# Editing a minibinder against Holliday junction resolvase RuvC

The target is Holliday junction resolvase RuvC from an unclassified Ammoniphilus.

Target sequence: MLEDRPIIFSIDPGEHIGYAASSGNKVLEAGVIVGVTEHERFSTLNEKICTILPHIILIENSYKYKKKITHMLKTIPEGRRPVIYLLDAKQVQFRLFGKPFGKYGKEKTSHRQIRNLMVQEYFGMTYEVHANDALLMIIDWNKSPAIVSR

Starting binder sequence: MEDLEERLVEKMREFLEEVRDAPEEDLDEKFREFMRILIEELREMFKNMPPDYSVSITLAGEIFTVRPEQLEESVRLMIERLRRRLERERRRR

The predicted pose of the binder on its target:
Amino acid sequence: MLEDRPIIFSIDPGEHIGYAASSGNKVLEAGVIVGVTEHERFSTLNEKICTILPHIILIENSYKYKKKITHMLKTIPEGRRPVIYLLDAKQVQFRLFGKPFGKYGKEKTSHRQIRNLMVQEYFGMTYEVHANDALLMIIDWNKSPAIVSR
Amino acid sequence: MEDLEERLVEKMREFLEEVRDAPEEDLDEKFREFMRILIEELREMFKNMPPDYSVSITLAGEIFTVRPEQLEESVRLMIERLRRRLERERRRR
């Protein structure tokens, strides 16, 4: 009961993949994946998922990532496969802050600071911006899991 | 303000091109220089980061995870594995 917090692996897709893994309010790992090709970046991402063996995978609005990861997960016995959910960054911000803070490329510094402060408050530390955005999705999930799946 | 991840990827791409067809006598110097570049770039990426922050790199089919602690040792091991992989590939040709 107390010790049965699910391991959540969160993915911020992009040319450099931000990711984070948590159990409750404890960060297990947070970082960035870099590689020369998309295939190499996916290879690294898949290895981390298989090493961490999360119960839940959160992905920021990318059907491509969900499809590729679902394919890879077929190598894991069905009863142990993570469940994948897609999250929309605007909806995440709406649930956490009551309004979205803006779009790509038009993000104000104060909006980034507010998101980073929430990560610092919830997990006790903050990282690089892409890893923090991955952690933010975990915070949203932990506060409203039934809403996120819809 | 500089995109450190993109800069790292560019250095990685340049290295792969340089060693693909480099003469055997040049390889030691090229791997030594690349090790220096990796350490410098990763130090910049780890600046002001918690010690458990990770940068995960795929290069030439090898996957590495590097943290601020033991940065130089991790890169040294990475370079050794890449060098062995290159030598295997050259023997196969």

All structures and outcomes here are computed rather than measured, with each predicted complex judged at its binding interface.

## E62V

E62V leaves predicted affinity essentially unchanged, so the starting design remains the baseline. Binder position 62 lies in strand 2, where neither glutamate nor valine keeps a lasting contact with the target. The charge there appears to matter little.

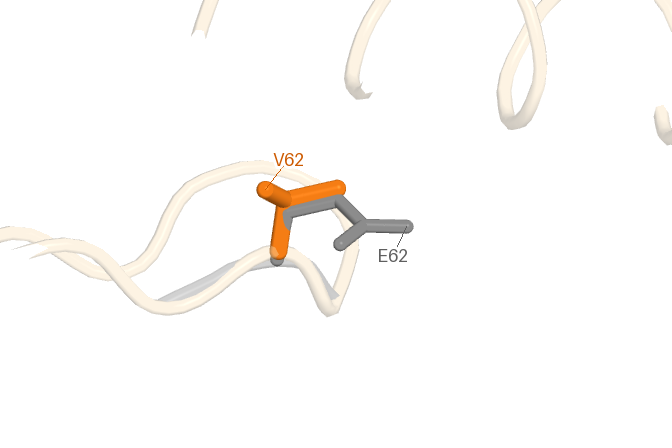
E62V, with the old side chain in gray and the new in orange; target residues, blue in close-ups, are too distant to be drawn here. The close-ups each come from a single predicted structure, whose polar contacts are dashed; some don't hold up in repeat predictions, and the text doesn't count them.

## L59S

With L59S, predicted affinity decreases sharply. Binder Leu59, in strand 1, only grazes target Glu40, yet the serine mutant cannot be placed reliably on the target. So faint a contact hardly explains the loss. The hydrophobic leucine may instead support the binder's own fold.

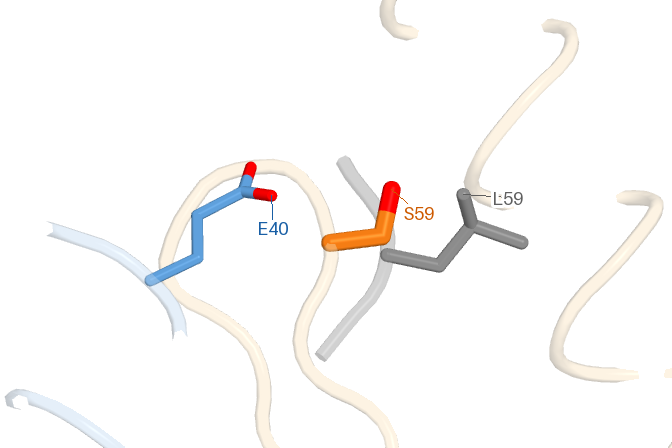
L59S beside target Glu40.

## M49F/D52E/L59F

M49F/D52E/L59F scores far below the baseline. Before the edits, binder loop residue Met49 rests against target Tyr127 and Glu128, binder Asp52 hydrogen-bonds to that tyrosine, and binder Leu59 brushes target Glu40. Afterward, no dependable complex emerges. Each replacement is larger, so crowding is possible, but no single edit can be blamed.

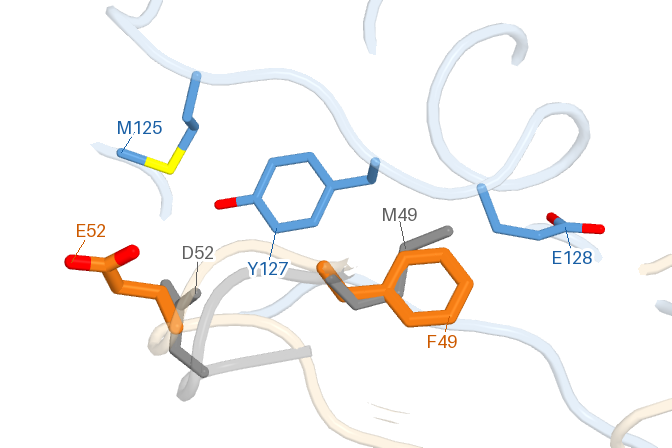
M49F and D52E with target Met125, Tyr127 and Glu128.

## Y53F/I57D

Predicted affinity decreases greatly for Y53F/I57D. In binder strand 1, Tyr53 lies against target Gly31, Tyr127 and Glu128, while Ile57 just reaches target Val34. The mutant has no well-defined placement. It loses a hydroxyl and puts a charge into the strand that pairs with the target. Burying that charge could be costly, although the edits are not tested separately.

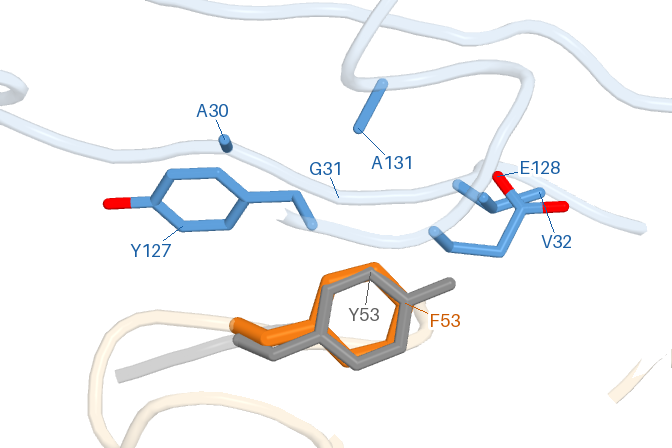
Y53F among target Ala30, Gly31, Val32, Tyr127, Glu128 and Ala131.

## V9P/L16I/D52V

The V9P/L16I/D52V mutant falls far below the baseline. In binder helix 1, Val9 originally meets target Gly35 and Leu16 skims target Val36. The new contacts are too uncertain to read. Proline tends to break helices, and valine at binder position 52 cannot replace the side-chain hydrogen bond to target Tyr127, so either could contribute.

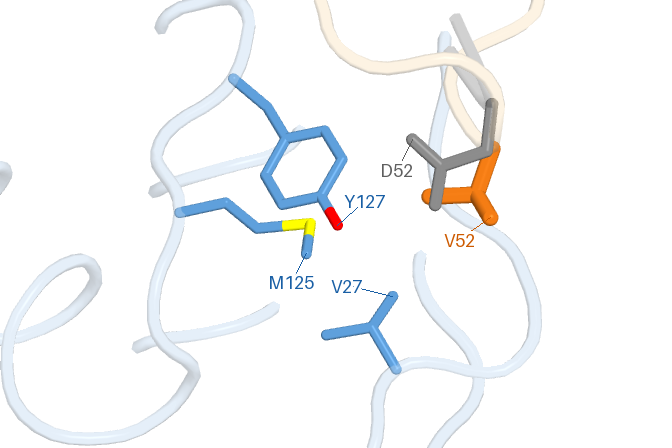
D52V near target Val27, Met125 and Tyr127.

## E6Y/L16N/P50H

E6Y/L16N/P50H brings a large decrease in predicted affinity. Binder Glu6 has a backbone hydrogen bond to target His16, whereas Tyr6 only brushes target Glu15 and His16. Binder Asn16, like the leucine, scarcely reaches target Val36.

In the binder loop, His50 contacts target Met125 and Tyr127, where the proline meets Thr126 and Tyr127, and binder Asp52 loses its hold on that tyrosine. New contacts from binder Arg13 to target Val36 and binder Ser54 to target Tyr19 apparently do not compensate.

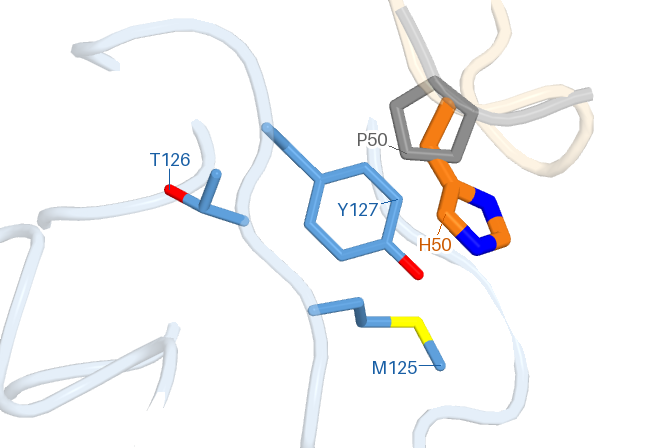
P50H alongside target Met125, Thr126 and Tyr127.

## E5A/M12K/A60F

E5A/M12K/A60F scores a long way below the baseline. Beforehand, binder Glu5 lies against target His16, Val32 and Val34, binder Met12 meets target Val36, and binder Ala60 grazes target Glu40. The mutant yields no trustworthy arrangement. A charge at a hydrophobic contact in helix 1, or a bulky ring in the loop at position 60, might be responsible.

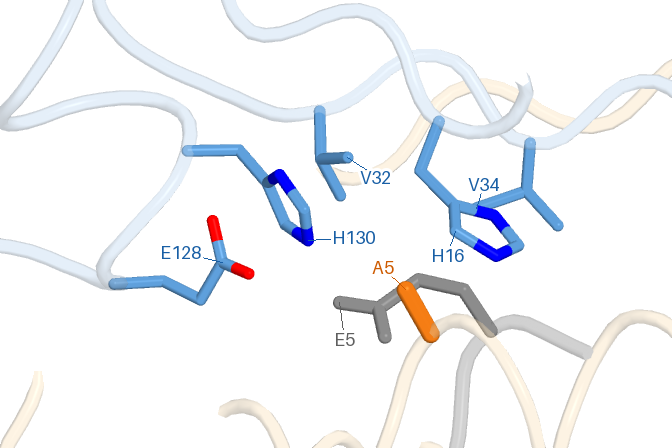
E5A with target His16, Val32, Val34, Glu128 and His130.

## A60P

A60P alone decreases predicted affinity steeply. The proline makes fuller contact with target Glu40 than alanine does, and binder Ile63 gains contact with target Ser43, but binder Glu6 loses its backbone hydrogen bond to target His16. A more rigid loop may shift how the whole binder sits, outweighing the local gains.

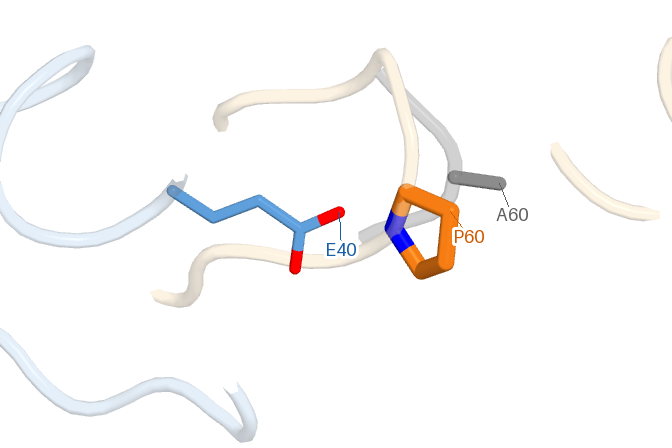
A60P next to target Glu40.

## D3S/M45L/T58I

D3S/M45L/T58I lands far below the baseline. Binder Asp3, in a loop, and Met45, in helix 2, have only marginal contacts with target His16 and Val32, respectively. Binder Thr58 does more: it pairs its backbone with target Val34 and hydrogen-bonds to target Thr44 and the backbone of Glu40. Isoleucine lacks the hydroxyl, which might matter, but the mutant's position is unresolved and the cause stays open.

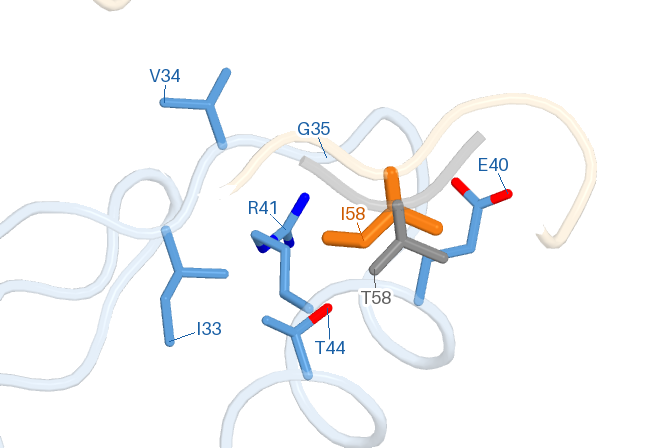
T58I amid target Ile33, Val34, Gly35, Glu40, Arg41 and Thr44.

## D3V

D3V scores about level with the baseline and is not kept. The faint contact between binder Asp3 and target His16 gives way to no persistent contact at all, suggesting that this position contributes little.

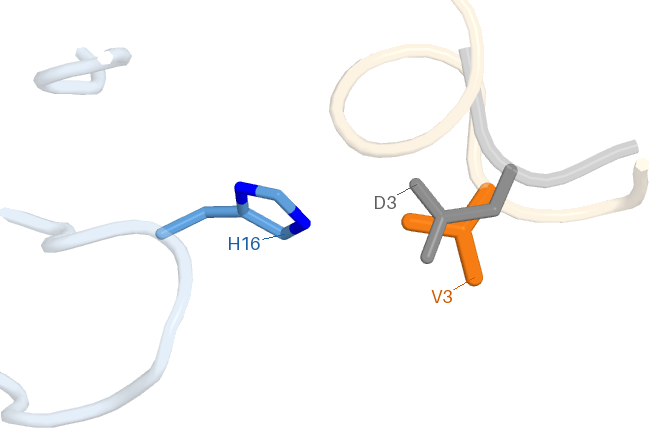
D3V near target His16.

## L8H

Predicted affinity decreases heavily with L8H. Binder Leu8, in helix 1, sits against target Val34, and with histidine there the complex is no longer reliably defined. A polar ring probably fits this hydrophobic spot poorly, whether against the target or within the binder.

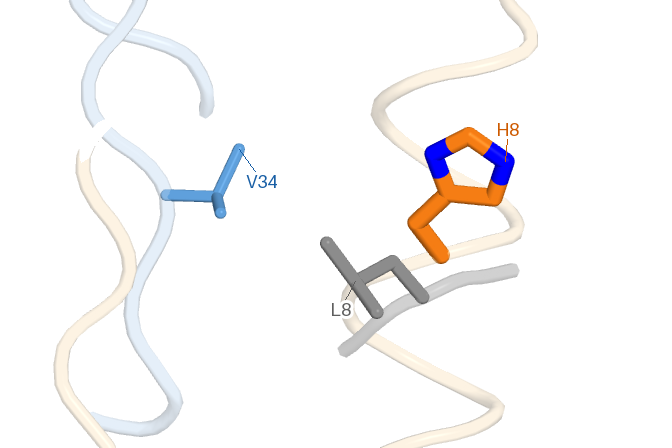
L8H beside target Val34.

## S56T

With S56T, predicted affinity increases, and this mutant becomes the baseline. Binder Thr56, in strand 1, keeps serine's backbone pairing with target Val32 and Val34, its contact with target Ile33 and its hydrogen bond to target Lys48. It now also rests against that lysine. The likely benefit is a methyl group that adds packing while the hydroxyl is preserved, and threonine also suits strands well.

Elsewhere, binder Met12 reaches target Gly35 and binder Ser54 hydrogen-bonds to target Tyr19, while binder Thr58 loses its bond to the backbone of target Glu40.

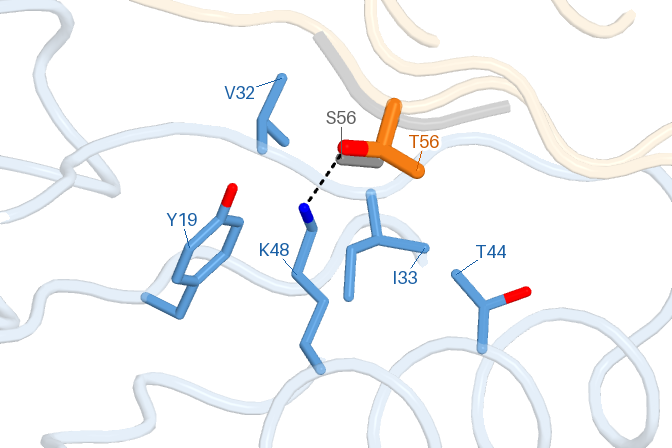
S56T with target Tyr19, Val32, Ile33, Thr44 and Lys48.

## D52N/S54A

D52N/S54A scores above the S56T baseline, and both edits are carried forward. Binder Asn52 retains aspartate's packing and hydrogen bond with target Tyr127, adding a bond to the backbone of target Val27 and backbone pairing with target Ala30. Unlike a carboxylate, an amide can donate a hydrogen bond to a backbone carbonyl, which may explain the gain, though neither edit is isolated.

Binder Ala54 gives up serine's bond to target Tyr19 but stays paired with target Ala30 and Val32. Binder Tyr53 gains a hydrogen bond to target Glu128, while binder Val9 and Thr56 lose contact with target Gly35 and Ile33, respectively.

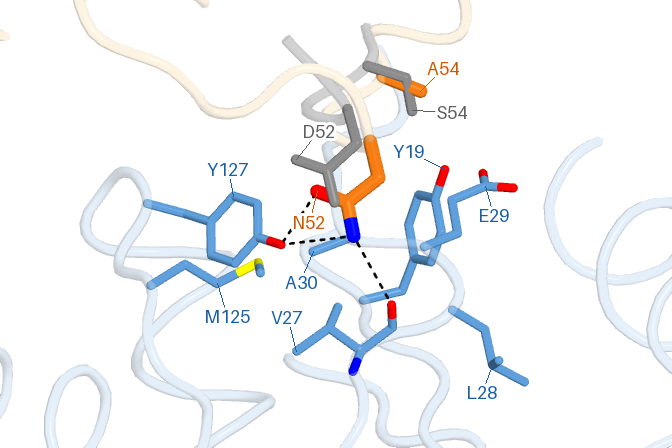
D52N and S54A with target Tyr19, Val27, Leu28, Glu29, Ala30, Met125 and Tyr127.

## L8M/M49F

For L8M/M49F, predicted affinity decreases by a wide margin. Binder Met8 only skims target Val34, where leucine sits snugly. Binder Phe49 keeps methionine's contacts with target Tyr127 and Glu128, but binder Tyr53 loses its hydrogen bond to that glutamate, perhaps disturbed by the new ring. Binder Glu5, Thr58 and Ala60 gain contacts with target Glu128, Arg41 and Glu40, respectively, without rescuing the mutant.

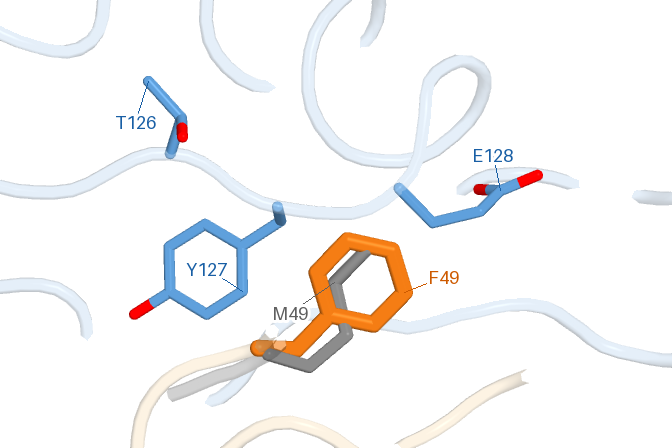
M49F alongside target Thr126, Tyr127 and Glu128.

## E5A/T58Y/E69L

E5A/T58Y/E69L increases predicted affinity, and all three edits join the baseline. Binder Ala5 still meets target His16. It gives up glutamate's contacts with target Val32 and Val34, but also removes a negative charge near target Glu128, plausibly easing repulsion. Binder Tyr58, like the threonine, pairs with target Val34 and lies against target Glu40. Binder loop position 69 has no lasting target contact before or after.

Binder Ile57 and Ile63 gain contact with target Val34 and Glu47, respectively. However, binder Leu8 leaves target Val34, binder Met12 leaves target Gly35 and Val36, and binder Arg67 comes near the like charge of target Lys48. The gain cannot be assigned to one edit.

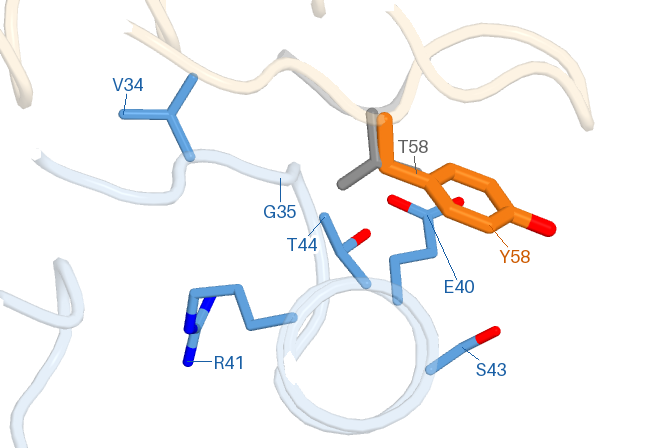
T58Y among target Val34, Gly35, Glu40, Arg41, Ser43 and Thr44.

## P50L/Y58K

P50L/Y58K scores far below the baseline and is discarded. Binder Leu50 keeps proline's contacts with target Met125 and Tyr127. Binder Lys58 keeps tyrosine's contacts with target Val34 and Glu40 and adds a hydrogen bond to target Ser43. Binder Ile57 loses target Val34, while binder Leu8 and Met12 regain target Val34 and Val36, respectively. These contacts do not clearly explain the drop; losing proline's rigidity or tyrosine's broad surface may matter.

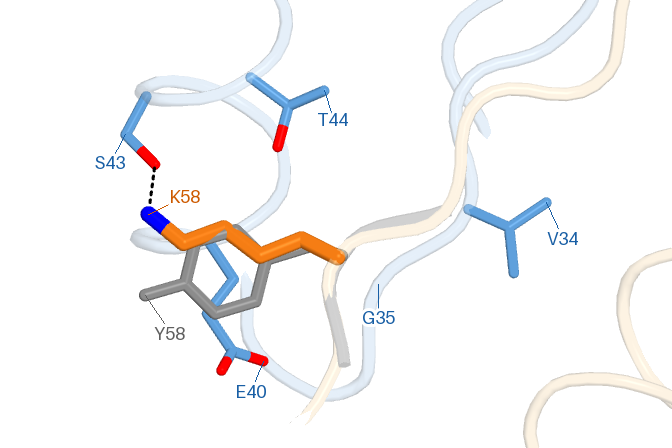
Y58K with target Val34, Gly35, Glu40, Ser43 and Thr44.

## E5A/D52N/S54A/S56T/T58Y/E69L

The best design overall combines these six edits. It scores far above the starting binder, and its interface is predicted with confidence.

Final binder sequence: MEDLAERLVEKMREFLEEVRDAPEEDLDEKFREFMRILIEELREMFKNMPPNYAVTIYLAGEIFTVRPLQLEESVRLMIERLRRRLERERRRR

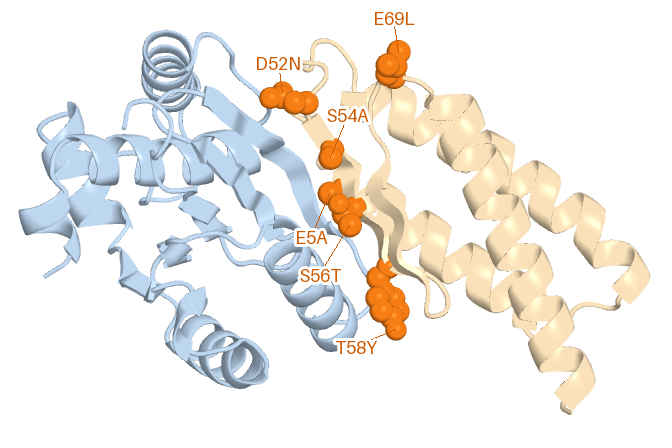
The final complex, with the target in pale blue, the binder in pale orange and side chains that differ from the start as orange spheres.

## What this target wants from a binder

The predictions favor a binder whose backbone, at positions 52, 54, 56 and 58, pairs with target Ala30, Val32 and Val34. Threonine at binder position 56, packing and hydrogen-bonding with target Lys48, is the only gain traced to a single edit. Combined edits support an amide at binder position 52 to reach the backbone of target Val27, a small alanine at 54, and tyrosine at 58 against target Glu40.

Around this strand, the favored design holds target Tyr127 and its loop neighbors with binder Met49, Pro50, Asn52 and Tyr53. Hydrophobic binder Val9 and Ile57 cover target Val34, and binder Ile63 meets target Thr44 and Glu47. Binder Glu6 and an uncharged Ala5 engage target His16, binder Thr65 hydrogen-bonds to target Lys48, and binder Arg67 forms a salt bridge with target Glu29. Binder positions 3 and 62 accept valine with little effect.

Within the binder, the predictions disfavor histidine at 8, serine at 59 and proline at 60. With less certainty, because the edits come in groups, they also argue against proline at 9, charges at 12 or 57, phenylalanine at 49, and replacing Pro50.